# Designing a minibinder against a CPCC family protein

A tyrosine sits just beyond a run of cysteines, in a loop of a CPCC family cysteine-rich protein from Actinomycetes. This protein is the target, and a 72-residue minibinder meets it with two helices and a long connecting loop.

Target sequence: MDLPYPCVCCGYRTLGDPPGSHEICQVCHWEDDVYQLRWPYRAGGANKSSLIDAQRNFGRYGASDEDRLVENRAVTSALVV

Starting binder: QEEEEEEEEEMKAAVQAIAENFMENAKNAKPAKGLERIDPDTEEGAKEFAQWTEEALKAIMEKEKAARKKQQ

A model of the two together, with the target as the first chain:
């Protein structure tokens, strides 16, 4: 199924509704919050990180926020133990 | 008229910041399998992303203007 709308954080076409849907991108886990799109340096909306920080975070570890990686890190940590 | 020019300049600055940051950062991430994306490595991708972002912001600002008029 083609999803027509790109995620503003990672650029993948993962959203099925126009901006403001509060859908969560399956790639970077950014939540579609028009407040943080309108005010891209604003943290503390639906997403803990601002959009600008989320884009930087995506480049660094593949998710919009470090908290969005908790499941993947937990699996990795279990393997170390 | 003057408010509209300031709002447009603010919007274009936001679009530029979002698009430039996308281009700098999305190229560093591991590709997601089986999903399509706006290509962060091409001029065409940069333009597409900026255009999408501008359209989205314009829609948001139109809704804000309509809401403010209802309060008057």
């Amino acid at each position: 199924m083609d999803l027509p709308y790109p995620c503003v954080c990672c650029g993948y076409r993962t959203l099925g509704d126009p901006p403001g849907s509060h859908e969560i991108c399956q790639v970077c886990h950014w939540e579609d919050d028009v407040y943080q799109l309108r005010w891209p340096y604003r943290a503390g909306g639906a997403n803990k990180s601002s959009l600008i920080d989320a884009q930087r975070n995506f480049g660094r570890y593949g998710a919009s926020d470090e908290d969005r990686l908790v499941e993947n890190r937990a699996v990795t940590s279990a393997l170390v133990v | 008229q003057e408010e509209e020019e300031e709002e447009e300049e603010e919007m274009k600055a936001a679009v530029q910041a979002i698009a430039e940051n996308f281009m700098e950062n999305a190229k560093n991430a591991k590709p997601a399998k089986g999903l399509e994306r706006i290509d962060p490595d091409t001029e065409e991708g940069a333009k597409e992303f900026a255009q999408w972002t501008e359209e989205a912001l314009k829609a948001i600002m139109e809704k804000e203007k309509a809401a403010r008029k209802k309060q008057q």

All structures and binding outcomes here are computed predictions, not measurements. Each mutant is made from and compared with the parent, the best design so far. Residues belong to the binder unless marked as the target's.

## E10Q, E36D, E48N

How would binding shift with E10Q, E36D and E48N?

Result: No real shift is predicted, so the parent stays. Replacing acids with amides at 10 and 48, one in each helix, removes salt bridges to target R38 and R13. In the loop, D36 gains a bridge to target R13 but lies near the like-charged target D2. Gains and losses may cancel.

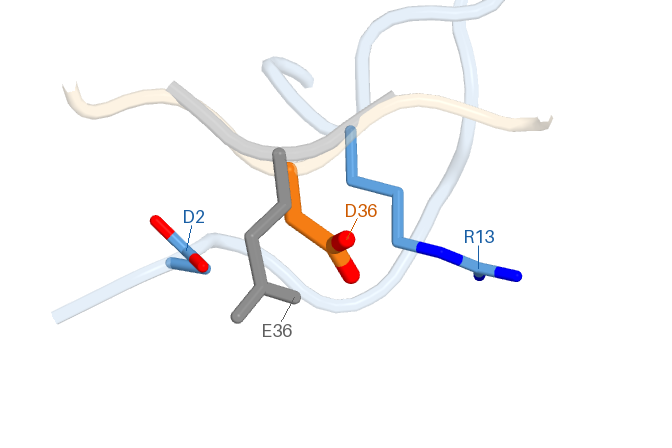
E36D beside target D2 and R13, with the old side chain gray, the new one orange and target residues blue. Here and below, any dashes link polar atoms that lie close in one sampled model; a bond that most other predictions lack is treated as absent in the text.

## E10M, A14L, P31L

Are E10M, A14L and P31L favourable for binding?

Result: They are predicted to be neutral and are not kept. M10 gives up the salt bridge to target R38 and the packing on target W39. Further along the first helix, L14 meets target P40 as alanine does, while loop position 31 still only grazes target Y12.

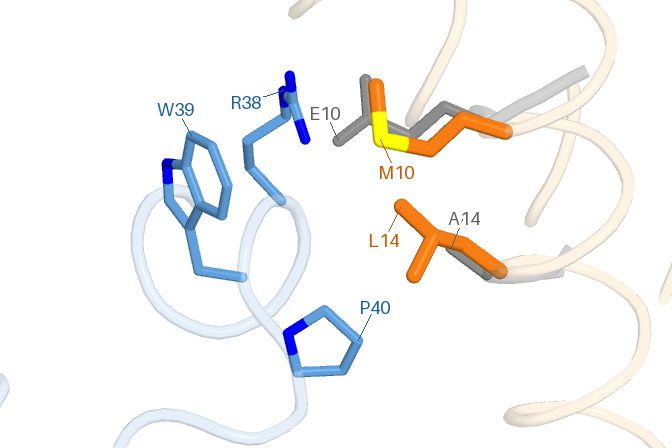
A14L and E10M with target R38, W39 and P40.

## A32L, W52F

Does the A32L, W52F mutant bind more tightly or more loosely than the parent?

Result: Neither; predicted binding is similar, and the parent stays. The longer L32 reaches from the loop to target L79. In the second helix, F52 lacks tryptophan's ring NH and trades a hydrogen bond to the target P6 backbone for packing on target V8.

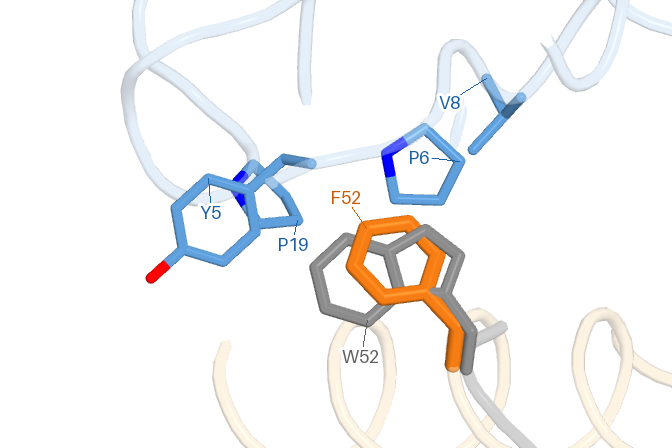
W52F among target Y5, P6, V8 and P19.

## E10L, E36D, I60V

What would E10L, E36D and I60V do to binding?

Result: Little change is expected, and none is kept. L10 loses steady contact, while D36 again pairs with target R13. In the second helix, the smaller V60 keeps target V34 but loses target L37 and R38, suggesting that those contacts are dispensable here.

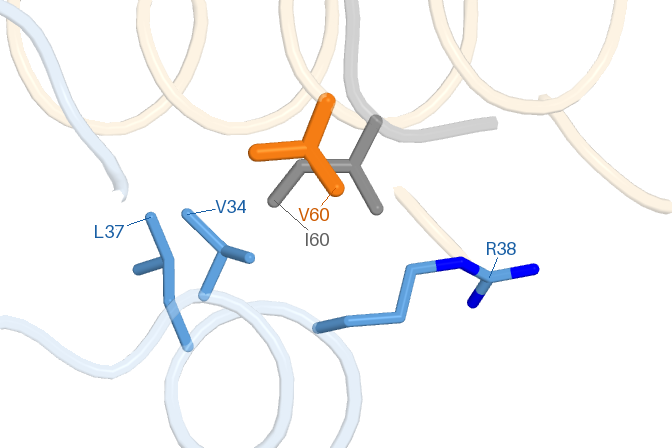
I60V with target V34, L37 and R38.

## N21H, W52I, I60V

Is combining N21H, W52I and I60V a favourable change?

Result: It is modelled as neither helpful nor harmful, so the parent stands. In the first helix, H21 rests against target I52 and Q55 without asparagine's hydrogen bonds. Binder I52 keeps target P6 and P19 but loses target Y5 and a hydrogen bond, and V60 touches only target V34. The contacts do not explain why these losses cost so little.

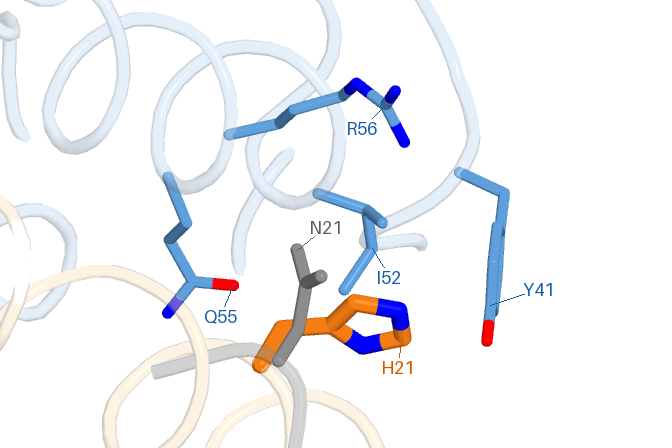
N21H with target Y41, I52, Q55 and R56.

## Q1N, A14L, W52F

Do Q1N, A14L and W52F make binding tighter or looser?

Result: Tighter, by prediction, and this mutant becomes the parent. N1 makes no steady contact, L14 puts a larger nonpolar group against target P40, and F52 adds target V8 to its contacts with target Y5, P6 and P19. Better hydrophobic fit is plausible, but A14L and W52F each appear in an earlier neutral mutant, so no single mutation earns the credit.

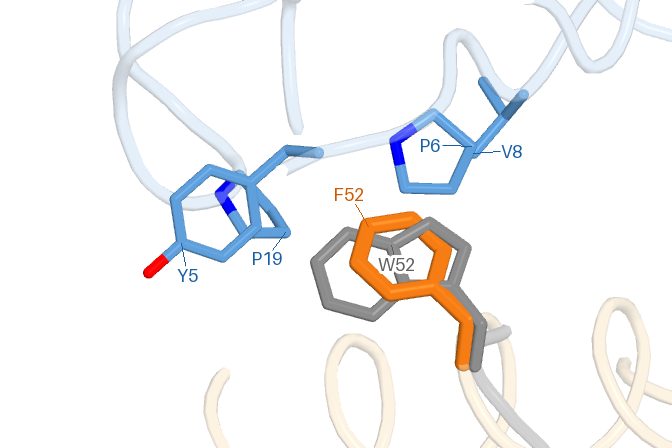
W52F with target Y5, P6, V8 and P19.

## E10K, F22V, R37K

How would binding respond to E10K, F22V and R37K?

Result: It is predicted to weaken, and the mutations are dropped. K10 reverses the charge and loses the bridge to target R38. In the first helix, V22 keeps target C10 but no longer covers target G11, while loop residue K37 still meets target Y12. Elsewhere, F52 loses target V8. Neutral mutants also lack the E10 bridge, so the missing ring at 22 is a plausible cause, though not an isolated one.

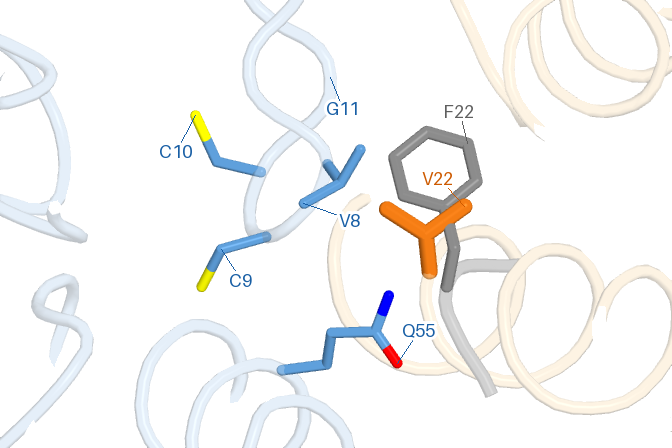
F22V with target V8, C9, C10, G11 and Q55.

## L35S, R37H, L57W

Do L35S, R37H and L57W favour binding?

Result: No, the prediction is unfavourable, and the parent stays. S35 and H37 still touch target Y12, though these shorter side chains may cover its ring less well. In the second helix, W57 gains a hydrogen bond to the target L37 backbone and packing on target R38, while I60 loses target L37, possibly through crowding.

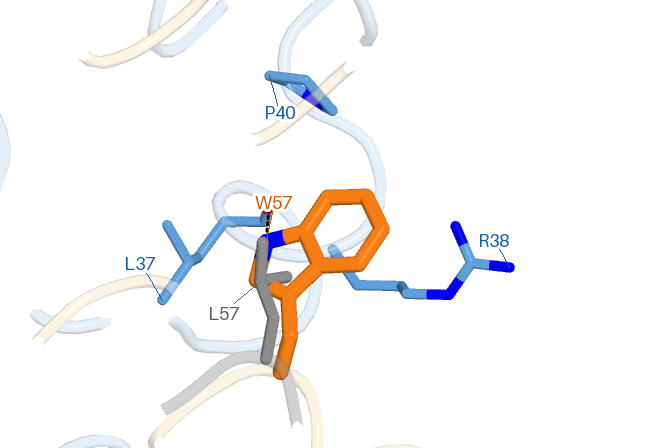
L57W with target L37, R38 and P40.

## L14A, I18T, N21F

Is the L14A, I18T, N21F mutant a tighter or looser binder?

Result: Neither; its computed binding is about equal, and it is set aside. A14 still meets target P40, and T18, a turn further along, keeps isoleucine's contacts and adds target L37. F21 retains packing but loses the hydrogen bonds. New packing elsewhere, including A17 on target Y41, may offset this and the loss of E64's bridge to target R38.

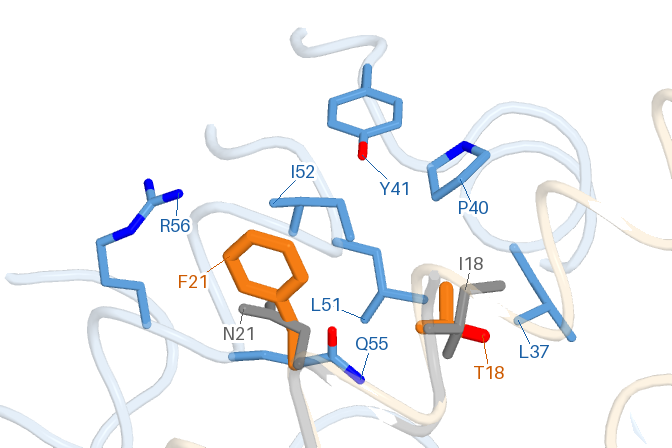
I18T and N21F with target L37, P40, L51, I52 and Q55.

## P31Y, E36D, F49V

How would binding shift with P31Y, E36D and F49V?

Result: It is predicted to weaken greatly, so the parent remains. The mutant cannot be placed reliably on the target, leaving its contacts unknown. In the parent, F49 in the second helix lies against target V8. Since neutral mutants carry E36D or replace P31, shrinking F49 is a reasonable suspect, although Y31 could also be responsible.

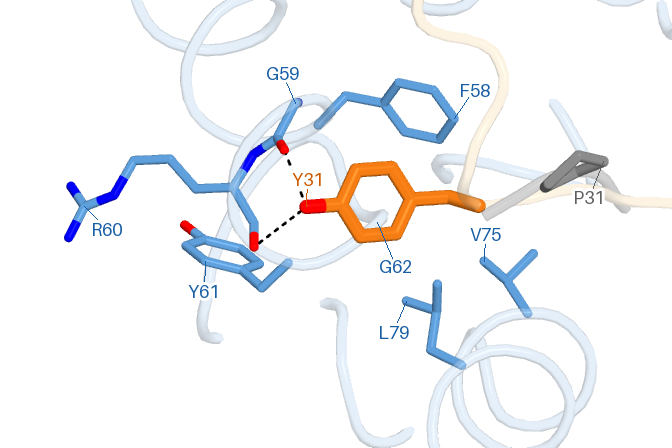
P31Y with target F58, G59, Y61, V75 and L79.

## N21V, F52Y

Would N21V with F52Y be favourable?

Result: The pair is predicted to be neutral and is not adopted. V21 packs against target I52 and Q55 without hydrogen bonding. Y52 keeps the same partners as phenylalanine, and its hydroxyl adds no evident interaction.

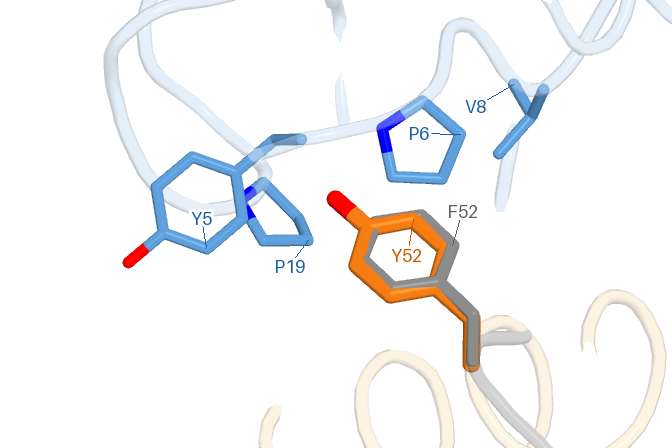
F52Y among target Y5, P6, V8 and P19.

## M11R, P31R, A32L

Does the M11R, P31R, A32L mutant hold the target more tightly or more loosely?

Result: More tightly, as modelled, and it becomes the parent. R11 has no steady contact, and R31 only brushes target Y12. L32 keeps its backbone hydrogen bond to target Y12 and extends to target T76, while L35 gains target L79. Fuller loop packing may help, but A32L also appears in a neutral mutant, so the arginines may contribute in ways the contacts do not show.

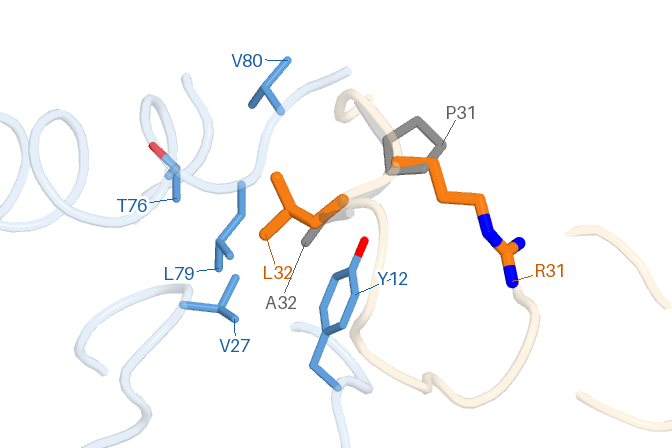
A32L and P31R with target Y12, V27, T76, L79 and V80.

## A29P, L32A, F52W

What happens to binding with A29P, L32A and F52W?

Result: A large weakening is predicted, and the parent is retained. A32 loses target V27 and T76, and W52 loses target Y5 and P19. P29 still meets target F58, but neighbouring N28 loses target G59. The starting design accommodates A32 and W52, so proline's rigid backbone may add to the damage by distorting the end of the first helix.

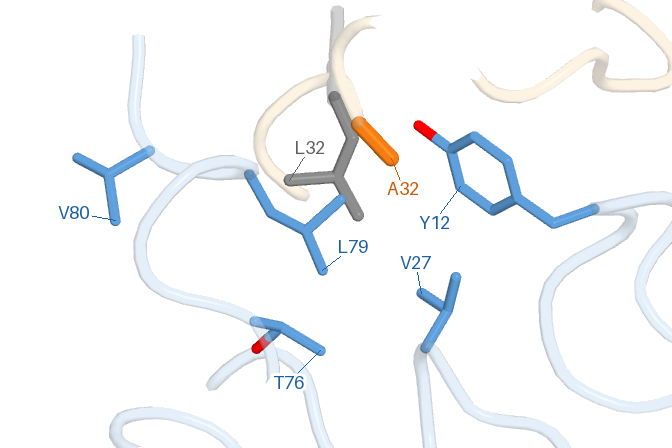
L32A with target Y12, V27, T76, L79 and V80.

## K30E, E36Q, I60T

Are K30E, E36Q and I60T favourable together?

Result: They are computed to be neutral and are not kept. In the loop, E30 settles against target V80, and Q36 preserves the backbone hydrogen bond to target R13, which needs no side-chain charge. T60 holds target V34 and R38 but loses target L37.

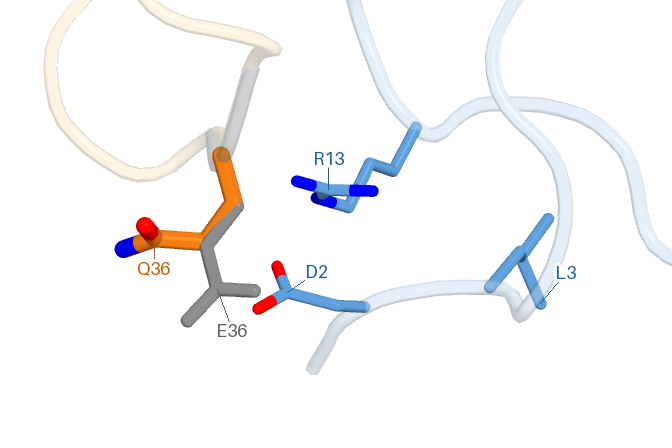
E36Q with target D2, L3 and R13.

## F22W, K65R

Do F22W and K65R tighten or loosen binding?

Result: They are predicted to tighten it, and both pass into the parent. W22 still covers target C10 and G11, and its ring NH allows a hydrogen bond to the target C10 backbone that phenylalanine cannot make. R65 has no steady contact, making W22 the likelier contributor, though neither is tried alone.

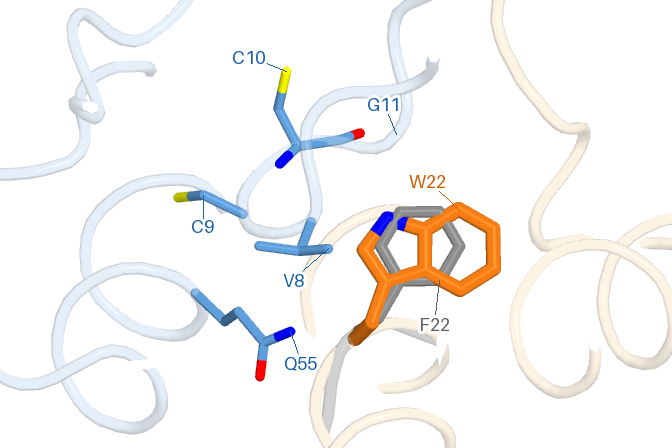
F22W with target V8, C9, C10, G11 and Q55.

## N21R, L32F, F49H

How would binding change with N21R, L32F and F49H?

Result: It is expected to weaken sharply, and the parent stays. No dependable model of the complex emerges, so new contacts cannot be read. F49 is again replaced, and polar histidine may suit target V8 poorly. Added charge at 21 or bulk at 32 could also matter.

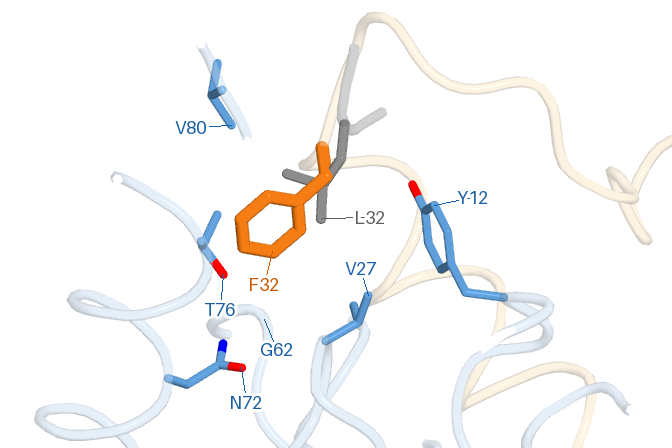
L32F, laid onto the parent's pose, with target Y12, V27, T76 and V80.

## E2Q, N25G, L35K

Is the combination of E2Q, N25G and L35K favourable?

Result: It is predicted to be neutral, leaving the parent unchanged. Q2 has no steady contact, and G25, lacking a side chain, gives up first-helix packing on target Q55 and R56. K35 lies against target Y12 and V27, presumably through its hydrocarbon stem, and N21 gains a hydrogen bond to target R56. These gains may compensate.

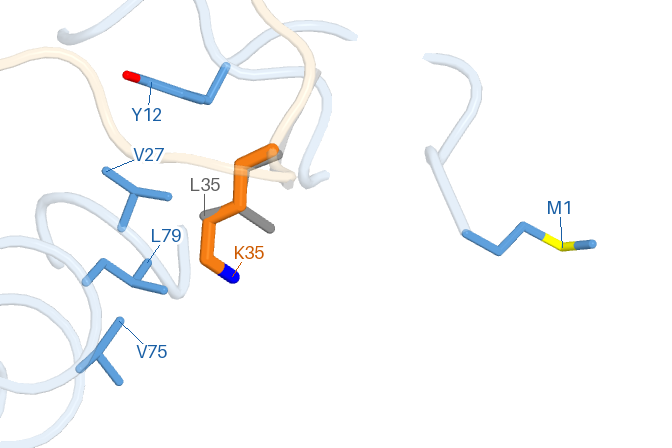
L35K with target M1, Y12, V27, V75 and L79.

## What does this target want from a binder?

The best design carries Q1N, M11R, A14L, F22W, P31R, A32L, W52F and K65R, and is predicted to bind far better than the start.

Final binder: NEEEEEEEEERKALVQAIAENWMENAKNAKRLKGLERIDPDTEEGAKEFAQFTEEALKAIMEKERAARKKQQ

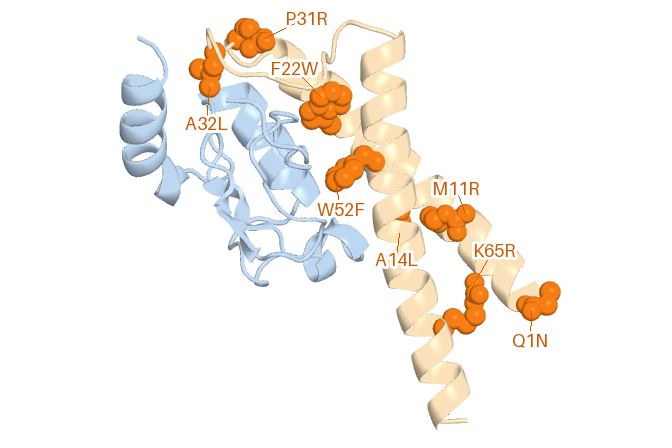
The final complex, with the target pale blue, the binder pale orange and side chains that differ from the start as orange spheres.

The predictions favour aromatic rings around the target's cysteine-rich loop: tryptophan at 22 on target C10 and G11, phenylalanine at 49 on target V8, and phenylalanine or tyrosine at 52 among target Y5, P6, V8 and P19. They also favour leucine at 32 against target Y12, V27 and T76, in a loop whose backbone at 36 and 38 hydrogen-bonds to target R13 and G11.

Nonpolar residues at 14, 18, 57 and 60 extend the packing, and glutamates at 10, 48 and 64 pair with target arginines, though each bridge is lost in some neutral mutant. Positions 10, 21, 36 and 60 accept several kinds of side chain.

The predictions argue against replacing F49, shrinking 22, placing proline at 29, or combining shorter side chains at 35 and 37 with tryptophan at 57. Because every mutant carries several mutations, each single-position preference remains an inference.